The chemical problem at this site is to cover nonpolar side chains while also satisfying the exposed backbone groups and charged residues that lie among them. The target is a phosphoesterase from Bacteroidota, possibly a single domain of it, and the binder is a nanobody. Structures and outcomes alike come from a structure prediction model, with no measurement of binding behind them.

Target sequence: MQIGILSDTHGFLPEDVYNFFKNCDEIWHAGDIGDIKIITNLNKIANTIAVYGNIDNNSIRLKLPDEIFFERNNLKIYLKHTIGYPNKYQNNALSKLIKYKPDIVVTGHSHILQIIYDKKYKWLFINPGAAGIYGPHNKITLVKLTLENAKIINAKIFEKEKTI

Starting nanobody: QVQLQESGGGLVQAGGSLRLSCAASGSISGINSVGWYRQAPGKQRELVAHSFSGGFLDYADSVKGRFTISRDNAKNTVYLQMNSLKPEDTAVYYCNAYRVSGDVPGERYWGQGTQVTVSS

This is the structural model for those sequences.
């Protein structure tokens, strides 16, 4: 199965998602959505699972959770906007992660693209970076993850320069 | 479609106890998490308790040690046991569920709410 992963749209959805995610079975949005219409547009491509982030207003927070524990292809996934990063996880997030033992951890917030296997805890850490134009990042990024037979097969990256 | 119906609200004396129930019906396959929120007049809706798939429980600091969330999966019902109630607990209490399914978009559902009033 192919999964589109993005975060930190901040009210802007790049047109590149329609081509890069066109064959995805599902989309995961790691929060800081900015405008609920972004979720509506992503759902036209594939079924979208999303969490809210720190900039999301009350109307978004009423429609979406802050964190999700779920499974796909016999792999355990944790999705939350802010958890920190390898060797610097937030204490409350880390305690849940150690007990849940996910195979894949997906987060946002930093606007920094990171795909790192955390050898200490044995999970794949993914921050897809920022898909939007607001923030300190220089590039718009998207991630496409391939899962097959309870394994993570690959992760493909889309990136382009952020135009101001 | 998921339908949620709260019951068990009412008027109770400070220091008393109350048990809220939330019955789920409709397309309930893929419900991943259930929870209780509350809203006092003029305030935003706030988390009270969550029960996540996998057995994780989360509570607001203001209710820790006094409130207990539980599930009866056979009845598709979520409970909130509220002990040592305070006037500050006065609010409309809302049940919610988040559905995560491969067949449809992820979606959160809300009940209509039940009023809890704690008199001093």
């Amino acid at each position: 199965m192919q999964i589109g992963i993005l975060s930190d749209t901040h009210g802007f959805l790049p047109e590149d998602v329609y081509n890069f995610f066109k064959n995805c079975d599902e989309i995961w949005h790691a929060g800081d959505i900015g405008d609920i219409k972004i979720i509506t547009n992503l759902n036209k491509i594939a079924n979208t699972i999303a969490v809210y982030g720190n900039i999301d207003n009350n109307s978004i927070r009423l429609k979406l959770p802050d964190e999700i524990f779920f499974e796909r292809n016999n792999l355990k996934i944790y999705l939350k906007h802010t958890i920190g990063y390898p060797n610097k996880y937030q204490n409350n997030a880390l305690s849940k992660l150690i007990k849940y033992k996910p195979d894949i951890v997906v987060t946002g917030h930093s606007h920094i693209l990171q795909i790192i296997y955390d050898k200490k805890y044995k999970w794949l850490f993914i921050n897809p970076g920022a898909a939007g134009i607001y923030g300190p990042h220089n590039k718009i990024t998207l991630v496409k993850l391939t899962l097959e037979n309870a394994k993570i097969i690959n992760a493909k990256i889309f990136e382009k320069e952020k135009t101001i | 479609q998921v339908q949620l119906q709260e019951s068990g609200g009412g008027l109770v004396q400070a220091g008393g106890s109350l048990r809220l129930s939330c019955a789920a019906s409709g397309s309930i396959s893929g419900i991943n998490s259930v929870g209780w929120y509350r809203q006092a007049p003029g305030k935003q809706r706030e988390l009270v308790a969550h029960s996540f798939s996998g057995g994780f429980l989360d509570y607001a600091d203001s209710v820790k040690g006094r409130f207990t969330i539980s599930r009866d999966n056979a009845k598709n019902t979520v409970y909130l046991q509220m002990n040592s109630l305070k006037p500050e607990d006065t609010a409309v209490y809302y049940c919610n569920a988040y559905r995560v399914s491969g067949d449809v978009p992820g979606e959160r559902y809300w009940g209509q709410g039940t009023q809890v009033t704690v008199s001093s």

Numbering runs sequentially along each chain and follows no antibody scheme. At the start, the binder's CDR3 lies across target Asn47, Ile49, Pro65 and Ile68, its CDR2 faces Glu67, Phe69 and the helix bearing Lys96, and its framework Arg45 and Trp110 rest on target Leu62. Each trial modifies the best design so far, called the reference.

Trial 1 combines p.Phe52Val in CDR2 with p.Tyr98Ser in CDR3 and is predicted to be very harmful. In the reference, binder Phe52 lies against target Glu67 and Phe69, and Tyr98 against target Pro65 and Ile68. The variant cannot be placed reliably. Removing both rings plausibly costs too much packing, though their shares cannot be separated.

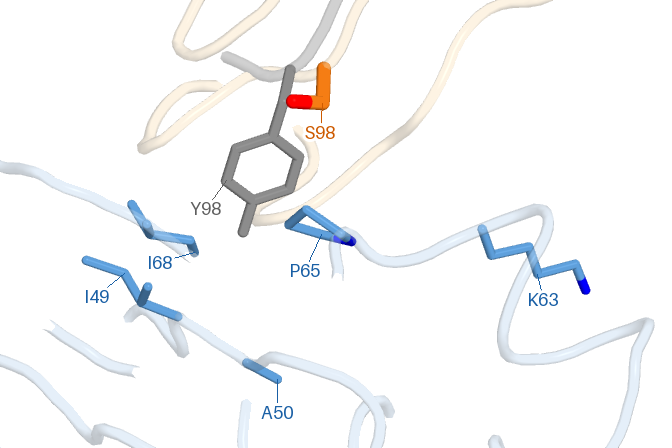
The p.Tyr98Ser swap, with the old side chain gray, the new one orange, and target residues including Pro65 and Ile68 blue. These views use one predicted model apiece and draw its polar contacts as dashes; the discussion ignores those that don't recur across predictions.

Trial 2 makes p.Gly30Ser and p.Asn32Asp in CDR1 and p.Asp103Trp in CDR3, a set predicted to be severely harmful. Binder Gly30 has no stable contact, but Asn32 hydrogen-bonds to the backbone of target Phe69, and the Asp103 backbone to target Asn47. No convincing complex emerges. An aspartate side chain cannot donate a hydrogen bond as asparagine does, which is one possible cause.

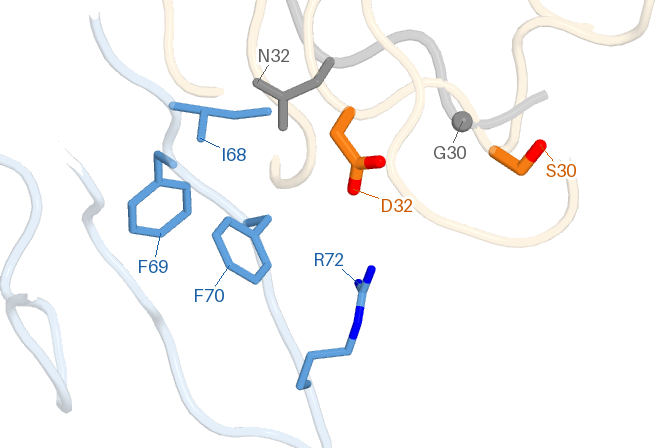
The p.Asn32Asp and p.Gly30Ser swaps with target Ile68, Phe69, Phe70 and Arg72.

In trial 3, p.Phe52Tyr and the CDR3 swap p.Val104Ser are predicted to be helpful. Binder Tyr52 keeps the ring's packing on target Glu67 and Phe69 and adds a hydrogen bond to Glu67. Position 104 only grazes target Asn47 either way, while the backbone bonds from binder Gly102 and Asp103 to Asn47 disappear. A hydroxyl beside a carboxylate is an attractive explanation, although it is not tested alone. Both swaps enter the reference.

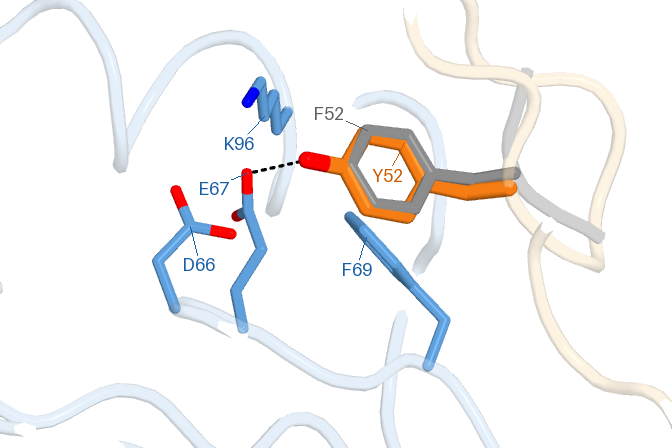
The p.Phe52Tyr swap with target Asp66, Glu67, Phe69 and Lys96.

Trial 4 alters CDR3 with p.Val100Ile, p.Pro105Gln and p.Arg108Val, and is predicted to be very harmful. In the reference, binder Val100 touches target Ile49 and Phe70, and Pro105 touches Asn43 and Asn47. Binder Arg108 hydrogen-bonds to the target backbone at Arg61, Lys63 and Leu64 and lies along Lys63 and Pro65. The variant's placement is uncertain, but valine lacks arginine's reach and side-chain donors, making that swap the natural suspect.

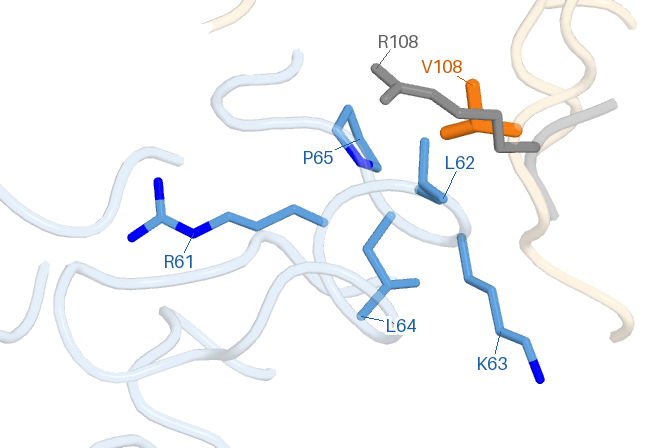
The p.Arg108Val swap with the target segment from Arg61 to Pro65.

The pair in trial 5, p.Ser53Ala in CDR2 and p.Tyr98Ser, is predicted to be strongly harmful. No dependable interface remains to inspect. Binder Ser53 merely brushes target Phe69 in the reference, so suspicion falls on Ser98, probably too small and polar to cover target Pro65 and Ile68.

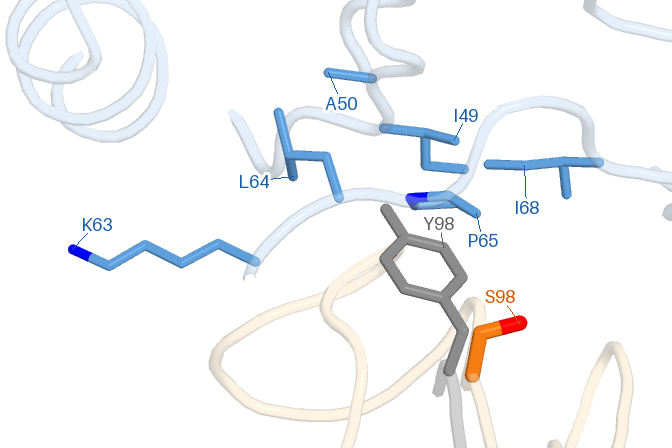
The p.Tyr98Ser swap with target Ile49, Leu64, Pro65 and Ile68.

Trial 6, p.Asp58Ser in CDR2 with p.Tyr98Leu, is also predicted to be very harmful. Binder Asp58 forms a salt bridge with target Lys96, despite sitting near the like charge of Glu67. Serine gives up that charge pairing, while leucine offers target Pro65 and Ile68 a different nonpolar shape. Without a trustworthy complex, the contacts cannot say which matters.

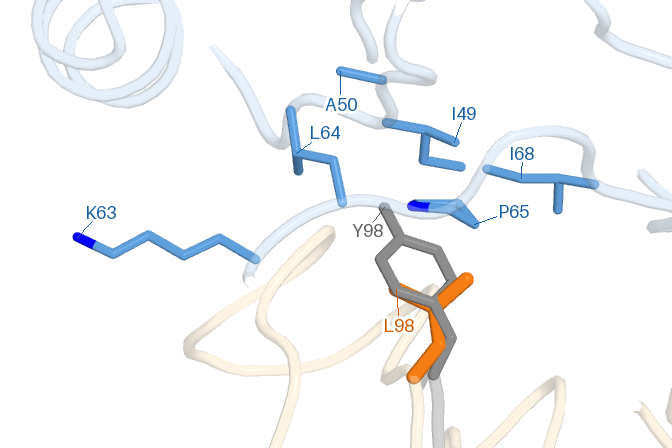
The p.Tyr98Leu swap with target Ile49, Pro65 and Ile68.

Trial 7 brings p.Asp58Tyr and, in CDR3, p.Gly106Ser, and is predicted to be harmful. Binder Tyr58 finds no lasting partner to replace target Lys96. Ser106 loses glycine's backbone-to-backbone bond with target Thr48 and only skims that strand. Binder Pro105 also leaves target Asn47, and a new bond from Ser53 to the target Phe69 backbone apparently fails to compensate.

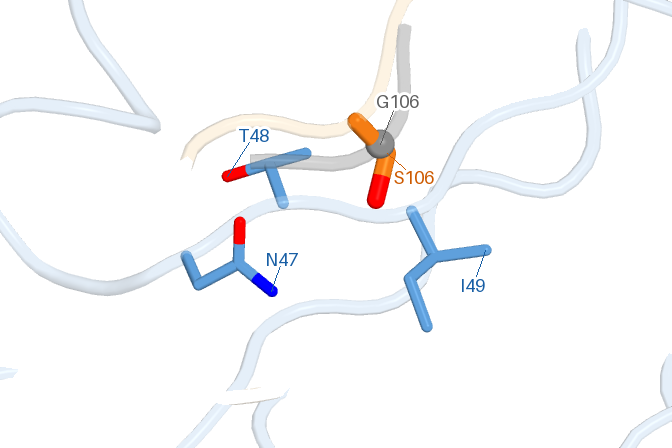
The p.Gly106Ser swap with target Asn47, Thr48 and Ile49.

In trial 8, p.Tyr98Leu with p.Gly106Gln is predicted to be helpful. Binder Leu98 still covers target Pro65 and Ile68, and Gln106 trades the Thr48 bond for one to the backbone of target Ala50, which its long amide side chain can reach. Binder Gly102 regains its bond to target Asn47, while Tyr52 stops packing against Glu67 and Pro105 against Asn43 and Asn47. Both swaps are carried forward. Since leucine is acceptable here, the loss of Asp58 becomes the likelier trouble in trial 6.

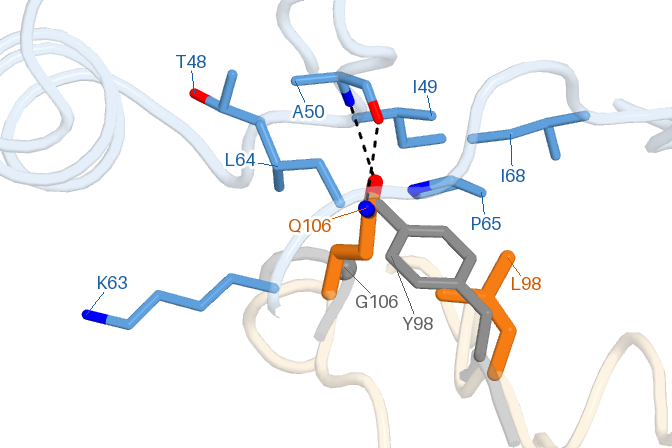
The p.Tyr98Leu and p.Gly106Gln swaps with target Thr48, Ala50, Pro65 and Ile68.

Trial 9 joins p.Gly54Thr and p.Leu57Ile in CDR2 to p.Asp103Asn, and the set is predicted to be helpful. Binder Thr54 now rests against target Tyr100, where glycine had no steady partner. Position 57 stays out of contact, 103 still only brushes target Asn47, and binder Arg108 loses its packing with Pro65. The added surface against an aromatic ring is the most visible gain, though its role is not isolated. All three swaps join the reference.

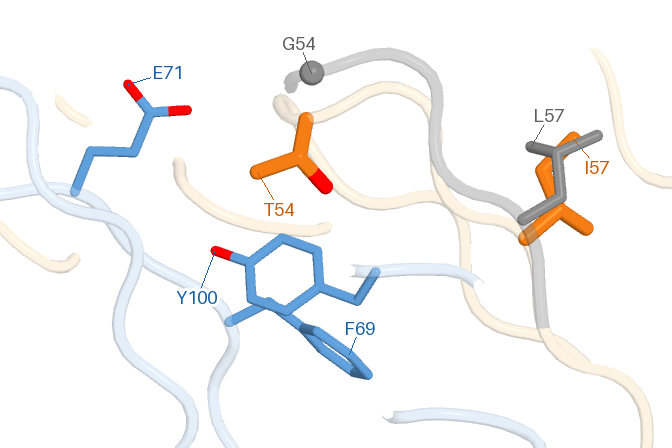
The p.Gly54Thr and p.Leu57Ile swaps with target Phe69, Glu71 and Tyr100.

Trial 10, p.Val100Leu with p.Gln106Trp, is predicted to be severely harmful. Binder Leu100 extends valine's contact with target Ile49 to Ile68 and Phe70. Trp106 meets target Ile36, Ile39, Lys63 and Leu64 but forfeits the Ala50 hydrogen bond. Farther off, CDR2 contacts rearrange, with binder Phe56 exchanging target Lys96 for Tyr100, and binder Arg45 leaves Leu62. The extra bulk may shift the whole nanobody, so added local packing need not improve the fit.

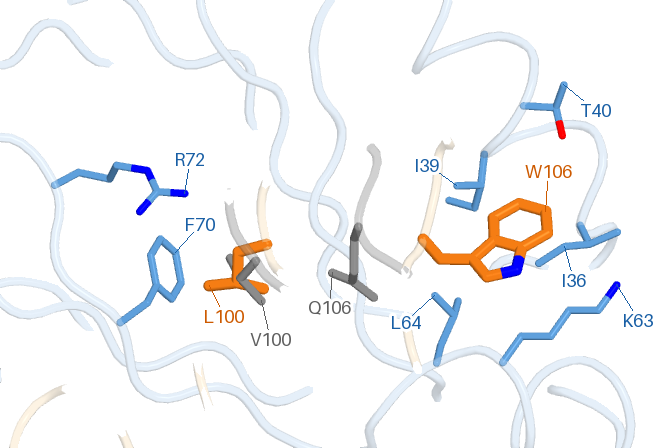
The p.Gln106Trp and p.Val100Leu swaps with target Ile36, Ile39, Lys63, Leu64 and Phe70.

For trial 11, p.Ile31Phe in CDR1 and p.Gly102Pro in CDR3 are predicted to be harmless, with no real gain. Neither residue at binder position 31 engages the target steadily. Pro102 exchanges glycine's backbone bond to target Asn47 for packing against Arg72, perhaps an even trade. New CDR2 contacts with target Glu67, Phe69 and Tyr100 bring no evident advantage, and the reference stands.

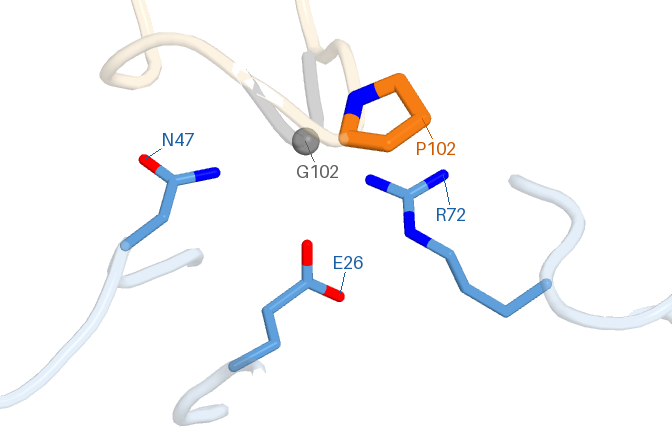
The p.Gly102Pro swap with target Glu26, Asn47 and Arg72.

Trial 12 makes p.Tyr52Pro, p.Ser101Trp and p.Gly102Gln, together predicted to be very harmful. In CDR3, Trp101 forms backbone bonds to target Asn47 and Arg72, which serine hardly reached, and Gln102 keeps the Asn47 bond while leaning on Arg72. Binder Pro52 still touches target Phe69, but Phe56 no longer does. These contacts hardly explain so large a drop, though proline may distort CDR2.

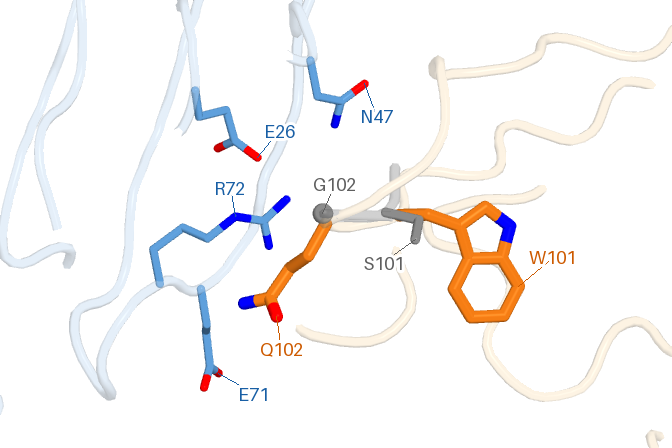
The p.Gly102Gln and p.Ser101Trp swaps with target Glu26, Asn47, Glu71 and Arg72.

Trial 13, p.Arg99Asp with p.Gly102Pro, is predicted to be harmless but no improvement. Binder position 99 in CDR3 has no persistent contact with either charge, which may be why the reversal is tolerated. Pro102 again trades target Asn47 for Arg72, and binder Val100 leaves Ile49 while gaining a backbone bond to Arg72. Neither swap is kept.

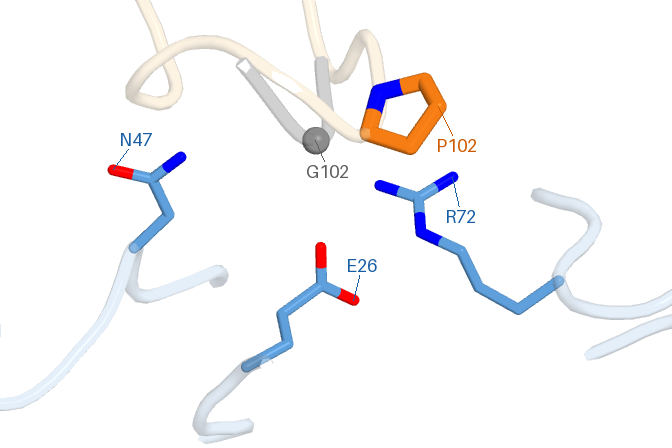
Target Glu26, Asn47 and Arg72 around the p.Gly102Pro swap.

In trial 14, p.Leu98Asn and p.Val100Ala are predicted to be harmful. Binder Asn98 holds target Pro65 but loses Ile68, and Ala100 gives up Ile49 while its backbone bonds to Arg72. CDR2 gains packing on target Phe70, Glu71 and Tyr100, but binder Arg45 parts from Leu62. The likely cost is poorer coverage of the target's isoleucines.

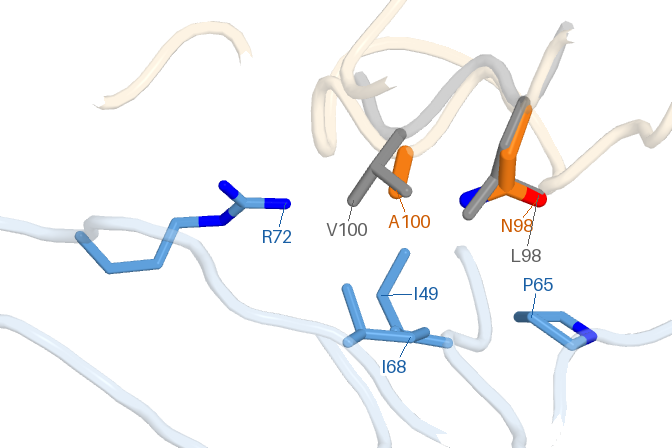
The p.Val100Ala and p.Leu98Asn swaps with target Ile49, Pro65, Ile68 and Arg72.

Trial 15 pairs p.Leu98Trp with p.Pro105Leu and is predicted to be strongly harmful. The model finds no reliable arrangement of the chains. Tryptophan may be too large where binder Leu98 meets target Pro65 and Ile68. Binder Pro105 only grazes target Asn43 and Asn47, but its ring could matter for the shape of the loop.

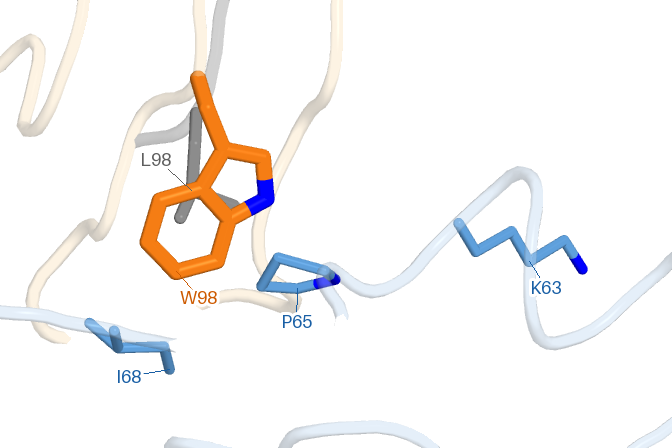
The p.Leu98Trp swap with target Lys63, Pro65 and Ile68.

The best design overall is the reference from trial 9, carrying p.Phe52Tyr, p.Gly54Thr, p.Leu57Ile, p.Tyr98Leu, p.Asp103Asn, p.Val104Ser and p.Gly106Gln. It is predicted to be far better than the start, and its interface is modelled with confidence.

Final nanobody: QVQLQESGGGLVQAGGSLRLSCAASGSISGINSVGWYRQAPGKQRELVAHSYSTGFIDYADSVKGRFTISRDNAKNTVYLQMNSLKPEDTAVYYCNALRVSGNSPQERYWGQGTQVTVSS

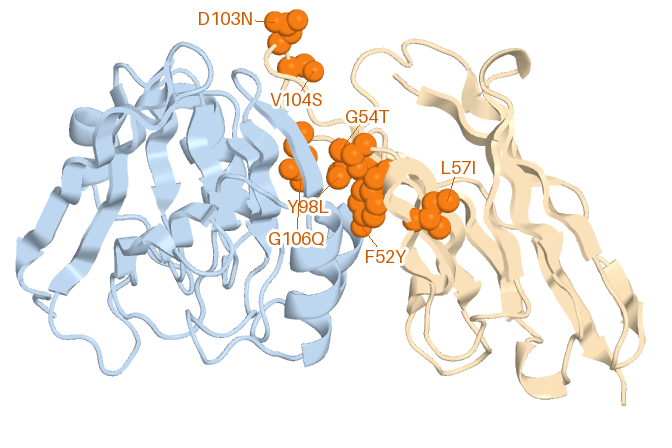
The whole final complex, with the target pale blue, the binder pale orange and the side chains that differ from the start as orange spheres.

The predictions favor a binder with moderately sized nonpolar side chains in CDR3: Leu98 over target Pro65 and Ile68, and Val100 on Ile49. Around these, they favor hydrogen bonds to the target backbone, from binder Asn32 to Phe69, Gln106 to Ala50, Arg108 to Arg61 and Leu64, and Trp110 to Leu62. In CDR2 they favor aromatic rings at 52 and 56 against target Phe69, threonine at 54 against Tyr100, and an acid at 58 for Lys96. The bond from binder Tyr52 to target Glu67 is absent from the final model, so the ring's packing looks the more durable feature.

Binder positions 31, 99 and 102 appear tolerant. Because the swaps all come in groups, the warnings are inferences, but the predictions argue against polar residues or tryptophan at 98, resizing Val100, tryptophan at 106, removing the aromatic ring at 52, and giving up Asn32, Asp58 or Arg108.